Q: The target is a Paenibacillus transposase/invertase of the TIGR01784 family: MFLKGVDKTNWEVLKMNEPTLKKAMDTLEFLSQDREARRLYEERQKYLHDEASMIEWATEKGMAKGMAQGIAKGIAEGEQKKAIQIAKNMLALGLQVSVIAQASGLSEAEVESLKSVQ

The starting design is a 74-residue minibinder: SSETEKIIKEIQKVLSEKQEASKEAERIAANADDDDDAEEKLIKIALKLAKLHAKLAKLVKKLKKAIEKEKKND

The predicted pose of the binder on its target:
């Protein structure tokens, strides 16, 4: 079982360093002799873990939201360009303005304006 | 004619489907904070819109042929 914040590789290094392990054991012995000090230590460790987890979650959601909004904007802009391209293709195929307007939902004035942009 | 009208209705249906997909994309982006899969859903919508665009291009060519056929028979 991993301690939070220490990966498997870091655990192997800690196991190979006996003086570090002795210091950790001495700290645990001190905390076990003072119930209030241990409770405050454990409460602070839980708070710090929960805060870090909330920050990571909020960061990931902010990045995901930004990418989603960028993709959605790209979709909207791309669809507008594609709609114009299709109406221009209908004009290039020789379809009448009235037919293009009926099929596309554009007004005849809008279709006429596309002739000048070609 | 009936063939020309049918093709126009198919074009209108494809354009309506594209509009609905675009509105869904806007809705997904607005709620992205609550949806960890928003990017994946938006990519799928973009792919769907690309397929609908290809279908629309084919319907436009079909419409031209139908109108040319009516002119010869008139």
């Amino acid at each position: 079982m991993f301690l939070k914040g220490v990966d498997k590789t870091n655990w192997e290094v800690l196991k190979m360093n006996e003086p570090t392990l002795k210091k950790a054991m001495d700290t645990l012995e001190f905390l076990s002799q003072d119930r209030e000090a241990r409770r405050l230590y454990e409460e602070r460790q839980k708070y710090l873990h929960d805060e870090a987890s909330m920050i990571e979650w909020a960061t990931e959601k902010g990045m995901a939201k930004g990418m989603a909004q960028g993709i959605a904007k790209g979709i909207a802009e791309g669809e507008q360009k594609k709609a114009i391209q299709i109406a221009k293709n209908m004009l290039a195929l020789g379809l009448q303005v009235s037919v293009i307007a009926q099929a596309s939902g554009l007004s005849e004035a809008e279709v006429e304006s596309l002739k000048s942009v070609q | 004619s009936s063939e020309t009208e049918k093709i126009i209705k198919e074009i209108q249906k494809v354009l309506s489907e594209k509009q609905e997909a675009s509105k869904e994309a806007e809705r997904i982006a607005a709620n992205a904070d609550d949806d960890d899969d928003a990017e994946e859903k938006l990519i799928k919508i973009a792919l769907k819109l690309a397929k609908l665009h290809a279908k629309l291009a084919k319907l436009v060519k079909k419409l031209k042929k139908a109108i040319e056929k009516e002119k010869k028979n008139d």

How does it sit on the target?

A: It has two helices joined by a loop, but no reliable placement on the target. All structures and binding outcomes here are computed predictions, not experimental measurements.

Q: Is the binder mutation set I8A/L49E/L63F likely to be harmful to binding? Ile8 is in the first helix and Leu49 and Leu63 are in the second, none with established contacts.

A: Yes, likely harmful. The placement stays uncertain, so contacts cannot explain why. The starting design remains the incumbent, the best so far and the base for further mutations.

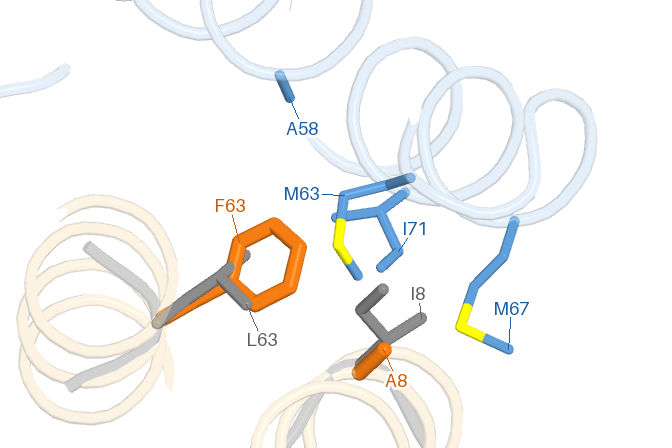
I8A and L63F near target Ala58, Met63, Met67 and Ile71, with the old binder overlaid on the new pose, old side chains gray, new ones orange and target residues blue. The close-ups each come from a single predicted structure, whose polar contacts are dashed; only those that persist from model to model count as bonds in the text.

Q: How does L15V look for binding? Leu15, in the first helix, also has no known partner.

A: Promising: predicted binding improves, and L15V is kept. The binder now takes a definite position, with Val15 against target Ala103. The shorter side chain may let the helix settle closer to that small residue.

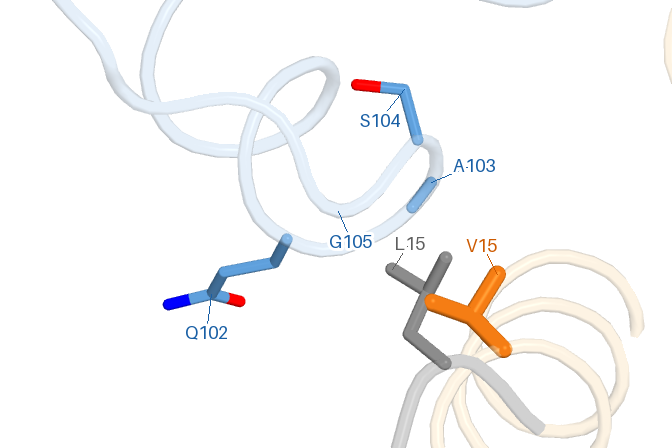
L15V beside target Gln102, Ala103, Ser104 and Gly105.

Q: Binder Gln12 hydrogen-bonds to target Gln102, Gln19 grazes target Gly105, and Ile67 rests on target Leu93. True or false: with Q12S/Q19Y/I67L, the binder no longer binds as well as the incumbent.

A: True, it is predicted to bind far less well, with no dependable placement. Serine may be too short for the hydrogen bond, though any of the three could be responsible.

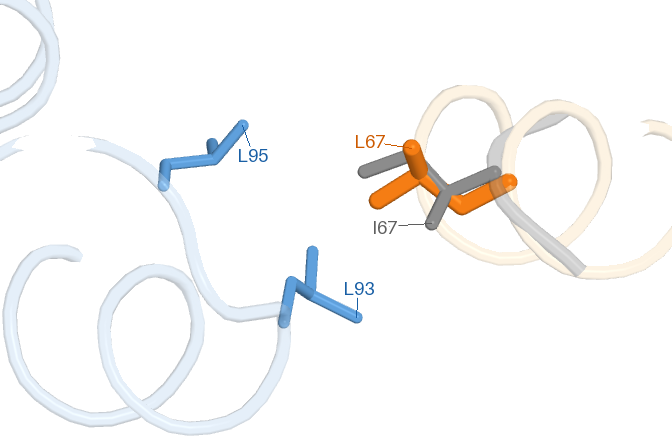
I67L overlaid on the earlier pose, near target Leu93 and Leu95.

Q: In the second helix, Ala46 touches target Ile75 and Val60 touches target Ile86. Would A46R/V60Q outcompete the incumbent?

A: Yes, it is predicted to, and both mutations carry forward. Arg46 lies across target Ile71 and Ile75, probably using its long hydrocarbon stem. Gln60 keeps target Ile86 and adds a hydrogen bond to target Asn89. Packing shifts elsewhere too, and neither mutation can be credited alone.

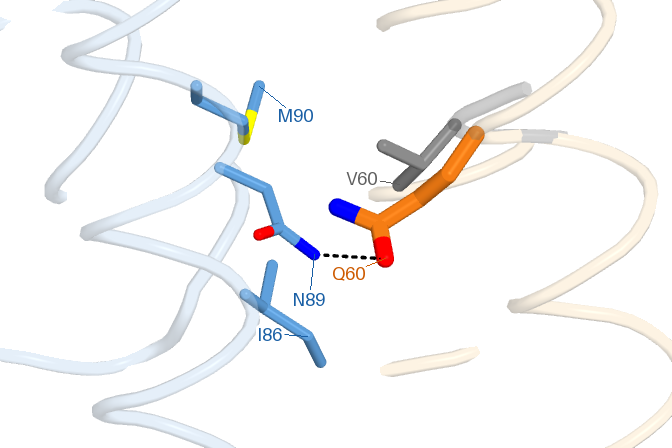
V60Q with target Ile86, Asn89 and Met90.

Q: Is L49R/Q60Y/I67L neutral for binding? It replaces that Gln60, along with Leu49, which leans on target Glu79, and Ile67, now against target Leu93 and Leu95.

A: No, it is predicted to be strongly detrimental. The binder's position becomes uncertain, leaving no contacts to interpret. Tyrosine may fit poorly where glutamine both packed and hydrogen-bonded.

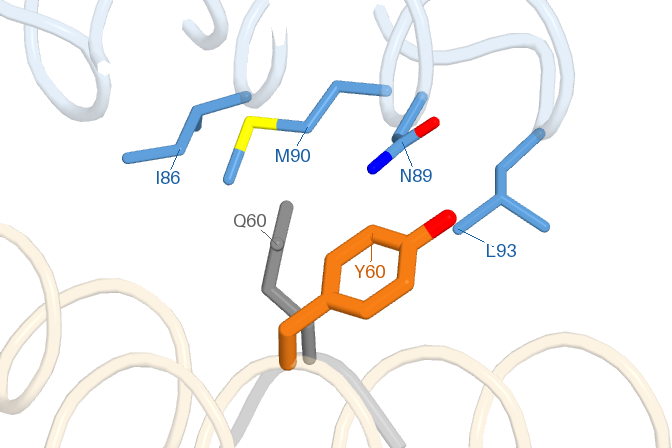
Q60Y with target Ile86, Asn89, Met90 and Leu93.

Q: Is A25S/L49F likely to be harmful? Ala25, in the first helix, brushes target Ala72 and Ile75, while Leu49 meets target Glu79.

A: Yes, likely very harmful. Ser25 keeps the light contacts, Phe49 reaches target Ile75 as well as Glu79, and binder Ala32 meets target Lys65. However, Gln60 loses its bond to target Asn89, so the ring may be displacing the helix.

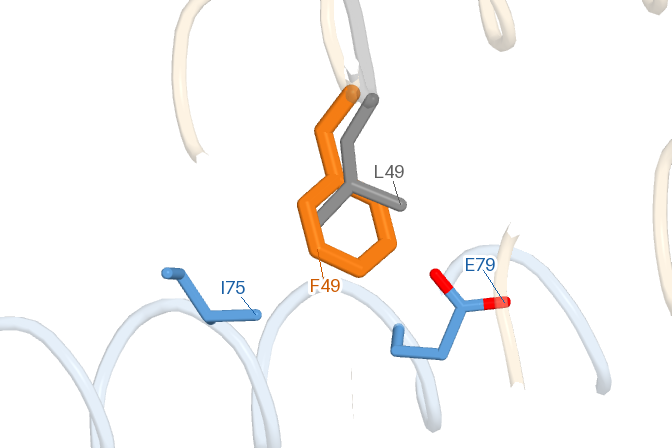
L49F with target Ile75 and Glu79.

Q: How does S22T/L49E look? Ser22, in the first helix, skims target Ile75 and Glu79, the latter also Leu49's partner.

A: Poor; predicted binding deteriorates sharply, and no clear pose emerges. Glu49 might repel target Glu79, or simply lack leucine's packing, but the threonine's share is unknown.

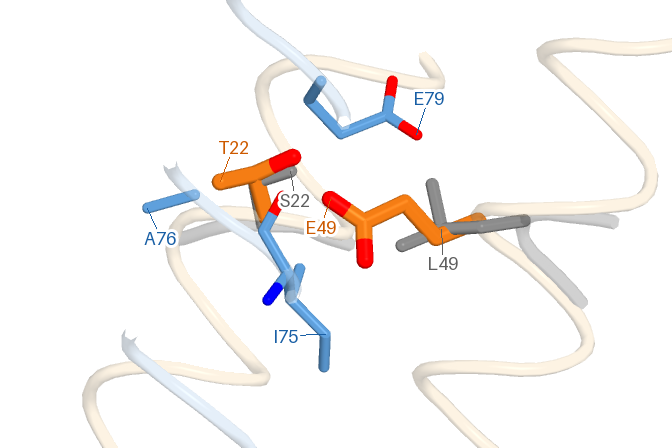
S22T and L49E overlaid on the earlier pose, near target Ile75, Ala76 and Glu79.

Q: True or false: with L49F alone, replacing the leucine against target Glu79, the binder falls behind the incumbent.

A: True, predicted binding is far weaker, and the placement is unreliable. Phenylalanine is thus enough to do damage without A25S. The site seems to need leucine's shape as well as its hydrophobicity.

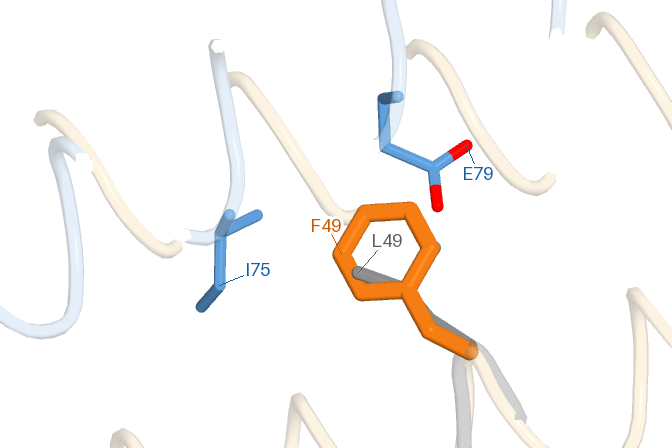
L49F overlaid on the earlier pose, near target Ile75 and Glu79.

Q: Asp33, in the binder's loop, forms a salt bridge with target Lys65, and Lys64, in the second helix, lies against target Leu93. Would D33Q/K64Y outcompete the incumbent?

A: No, it is expected to lose. Both new residues keep the packing, and binder Ile11 gains target Met90, but neutral Gln33 cannot form the salt bridge. The bond from Gln60 to target Asn89 also disappears. Either polar loss could matter.

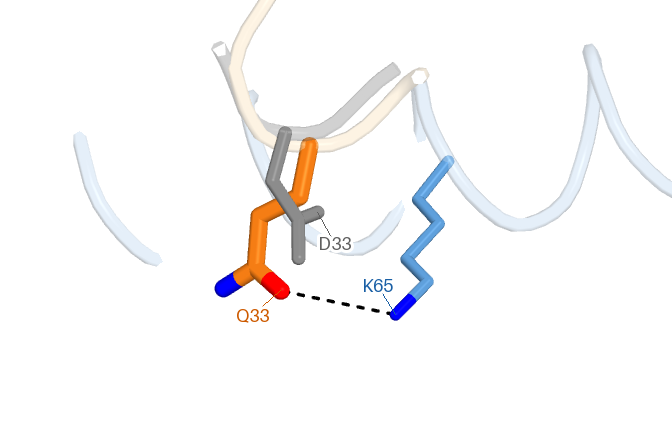
D33Q with target Lys65.

Q: Is L49S/L63Y a neutral change? Leu49 contacts target Glu79, and Leu63 contacts target Leu93.

A: No, it is predicted to be very detrimental, with no settled pose. Serine may leave a gap and tyrosine may crowd its neighbours, but the effects cannot be separated.

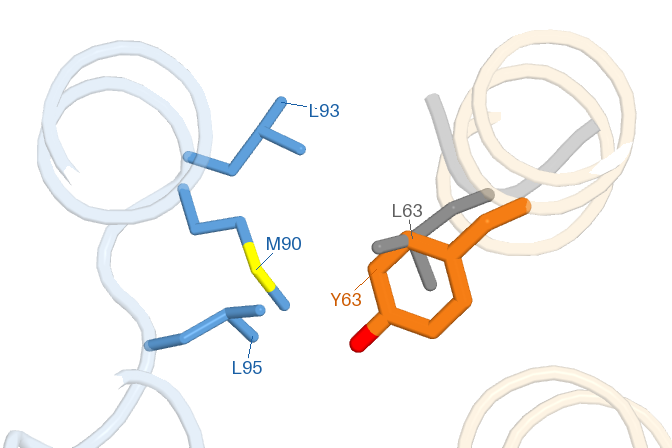
L63Y with target Met90, Leu93 and Leu95.

Q: Early in the second helix, Glu39 only grazes target Met67 and Ile71, and Ile43 has no consistent partner. Is E39I/I43L likely to be harmful?

A: No, likely beneficial, and this design becomes the incumbent. Ile39 nestles against target Ala64, Met67 and Ala68, while Leu43 reaches target Ile71. This nonpolar stretch probably suits hydrocarbon better than a charged glutamate, although the gain belongs to the pair.

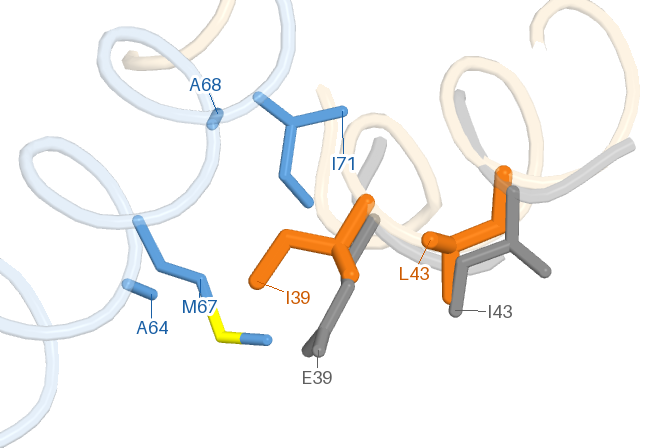
E39I and I43L with target Ala64, Met67, Ala68 and Ile71.

Q: How does L49R/Q60M look? Leu49 still touches target Glu79, and Gln60 still engages target Ile86 and Asn89.

A: Poor; modelled binding deteriorates greatly. Arg49 touches target Ile75 and forms a salt bridge with target Glu79, while Met60 meets target Ile86 and Met90 but gives up the hydrogen bond. The attractive new contacts apparently cannot replace what leucine and glutamine supplied.

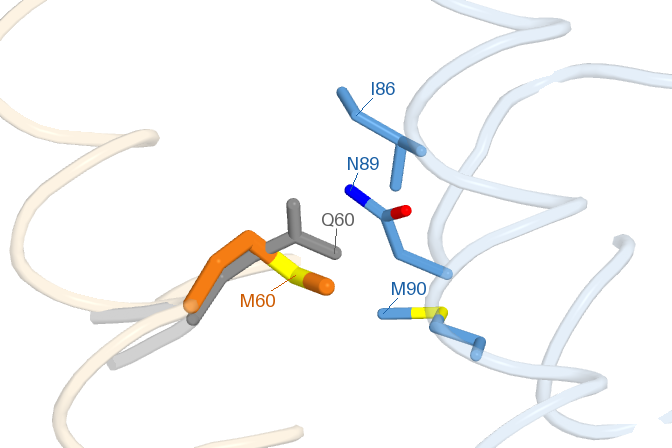
Q60M with target Ile86, Asn89 and Met90.

Q: Along the second helix, Leu42 sits on target Ala68 and Ile71, Leu49 on target Glu79, and Lys64 on target Leu93. True or false: L42K/L49R/K64Y binds less well than the incumbent.

A: True, far less well in the prediction, which finds no trustworthy pose. Lys42 would bring a charge into a nonpolar patch, but the other two mutations also appear in earlier losing designs.

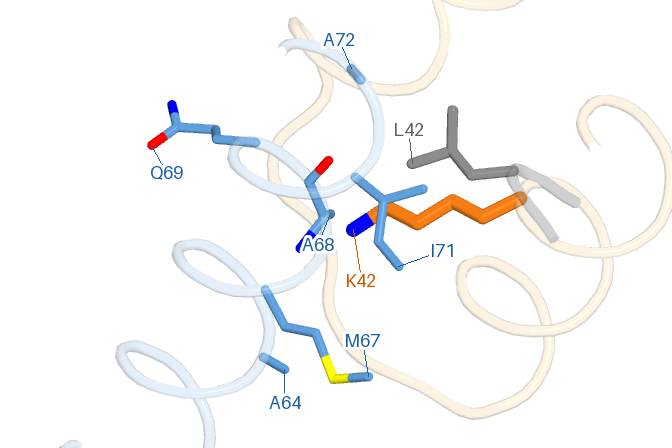
L42K overlaid on the earlier pose, near target Ala64, Met67, Ala68 and Ile71.

Q: Would A25L/L49E outcompete the incumbent? Ala25 lightly touches target Ala72 and Ile75, and Leu49 remains against target Glu79.

A: No, it is expected to lose heavily, and its placement is unresolved. Leucine may be too large at position 25, though replacing Leu49 could account for the loss by itself.

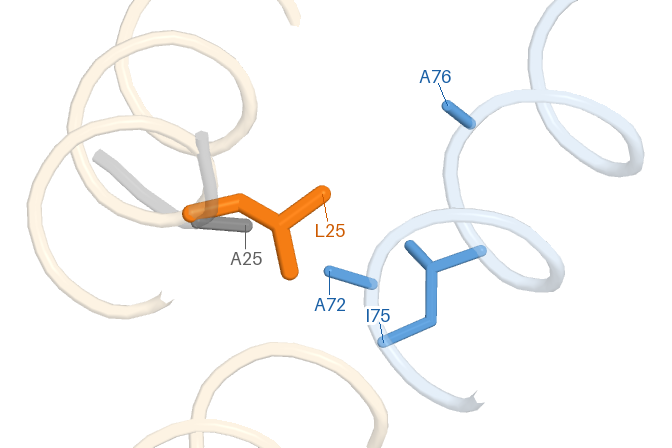
A25L with target Ala72, Ile75 and Ala76.

Q: Lys18, in the first helix, forms a salt bridge with target Glu79, and Leu63 rests on target Leu93. Is K18Y/L63Q neutral?

A: No, it is predicted to be detrimental. Tyr18 touches target Glu79 without pairing charges, and Gln63 lies against target Met90 and Leu93. Among other shifts, binder Ser22 gains a hydrogen bond to target Glu79 and Gln12 loses one to target Gln102. A polar amide on a hydrophobic patch is one plausible cost.

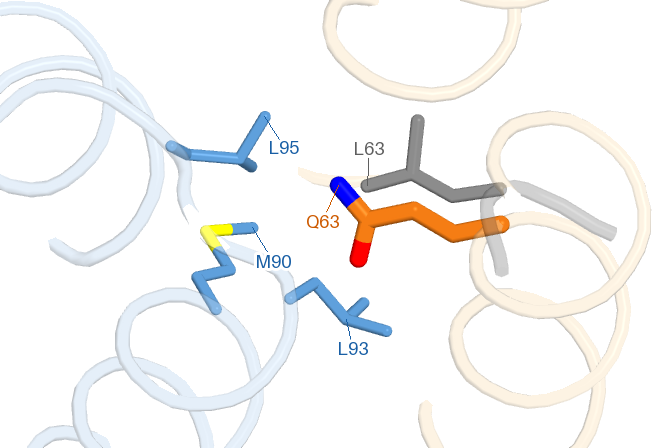
L63Q with target Met90, Leu93 and Leu95.

Q: Is K18R/Q19D/I45V likely to be harmful? Lys18 pairs with target Glu79, Gln19 skims target Gly105, and Ile45, in the second helix, just reaches target Ile75.

A: Yes, likely harmful. Arg18 keeps the salt bridge and adds a hydrogen bond to the backbone of target Ser104, but Asp19 and Val45 make no lasting contact. Binder Leu56 and Gln60 come off target Ile86, and the bond to target Asn89 goes, suggesting a loosened second helix.

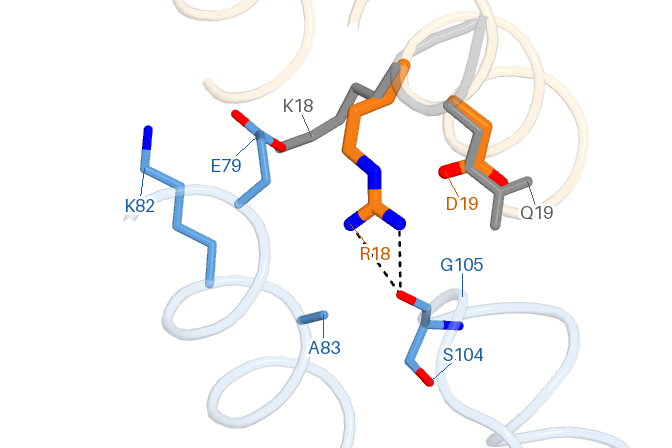
K18R and Q19D with target Glu79, Lys82, Ser104 and Gly105.

Q: How does E5A/K18D/A57D look? Lys18 has its bridge to target Glu79, while Glu5 in the first helix and Ala57 in the second have no regular partners.

A: Promising: predicted binding improves, and all three are kept. Asp57 forms a salt bridge with target Lys82, Ala5 stays out of contact, and Asp18 sits near the like charge of target Glu79. Packing rearranges, with Ile11 moving to target Met90, Val15 meeting target Ser104 and Leu49 moving to target Ile75. The new bridge may outweigh the repulsion, so K18D is not necessarily helpful itself.

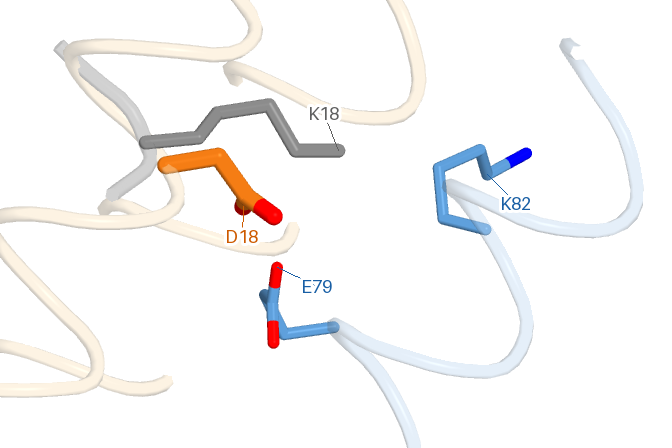
K18D with target Glu79 and Lys82.

Q: Where does that leave the binder?

A: That design is the best overall, predicted to bind far better than the start and with a well-defined interface. It carries E5A/L15V/K18D/E39I/I43L/A46R/A57D/V60Q: SSETAKIIKEIQKVVSEDQEASKEAERIAANADDDDDAIEKLLKIRLKLAKLHAKLDKLQKKLKKAIEKEKKND

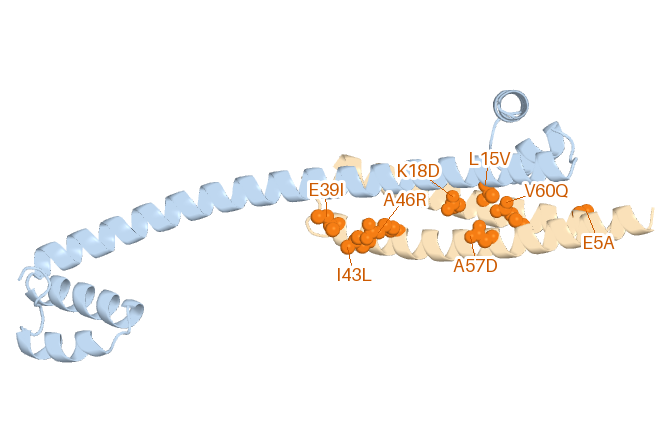
The whole final complex, with the target pale blue, the binder pale orange and side chains that differ from the start as orange spheres.

Q: What does this target want from a binder?

A: The predictions favor a long, mostly nonpolar face against the target's helical surface. On the binder's second helix, Ile39, Leu42 and Leu43 cover target Ala64, Met67, Ala68 and Ile71. Arg46 and Leu49 meet target Ile75, Leu56 meets target Ile86, and Leu63 and Ile67 cover target Met90, Leu93 and Leu95. The first helix adds hydrophobic Ile8 and Ile11, with a compact valine preferred to leucine at position 15.

The favored design also has well-placed polar partners: Asp33 for target Lys65, Asp57 for target Lys82, Gln60 for target Asn89, and Gln12 for the backbone of target Gln102.

The predictions argue most consistently against replacing Leu49. Every design with a charged, small polar or aromatic residue there loses, although only phenylalanine is tested alone. More tentatively, they disfavor a charge at binder position 42, polar or aromatic residues at 63, and giving up Asp33 or Gln60. Added contacts alone are a poor guide, since several designs gain them and are still predicted to bind worse.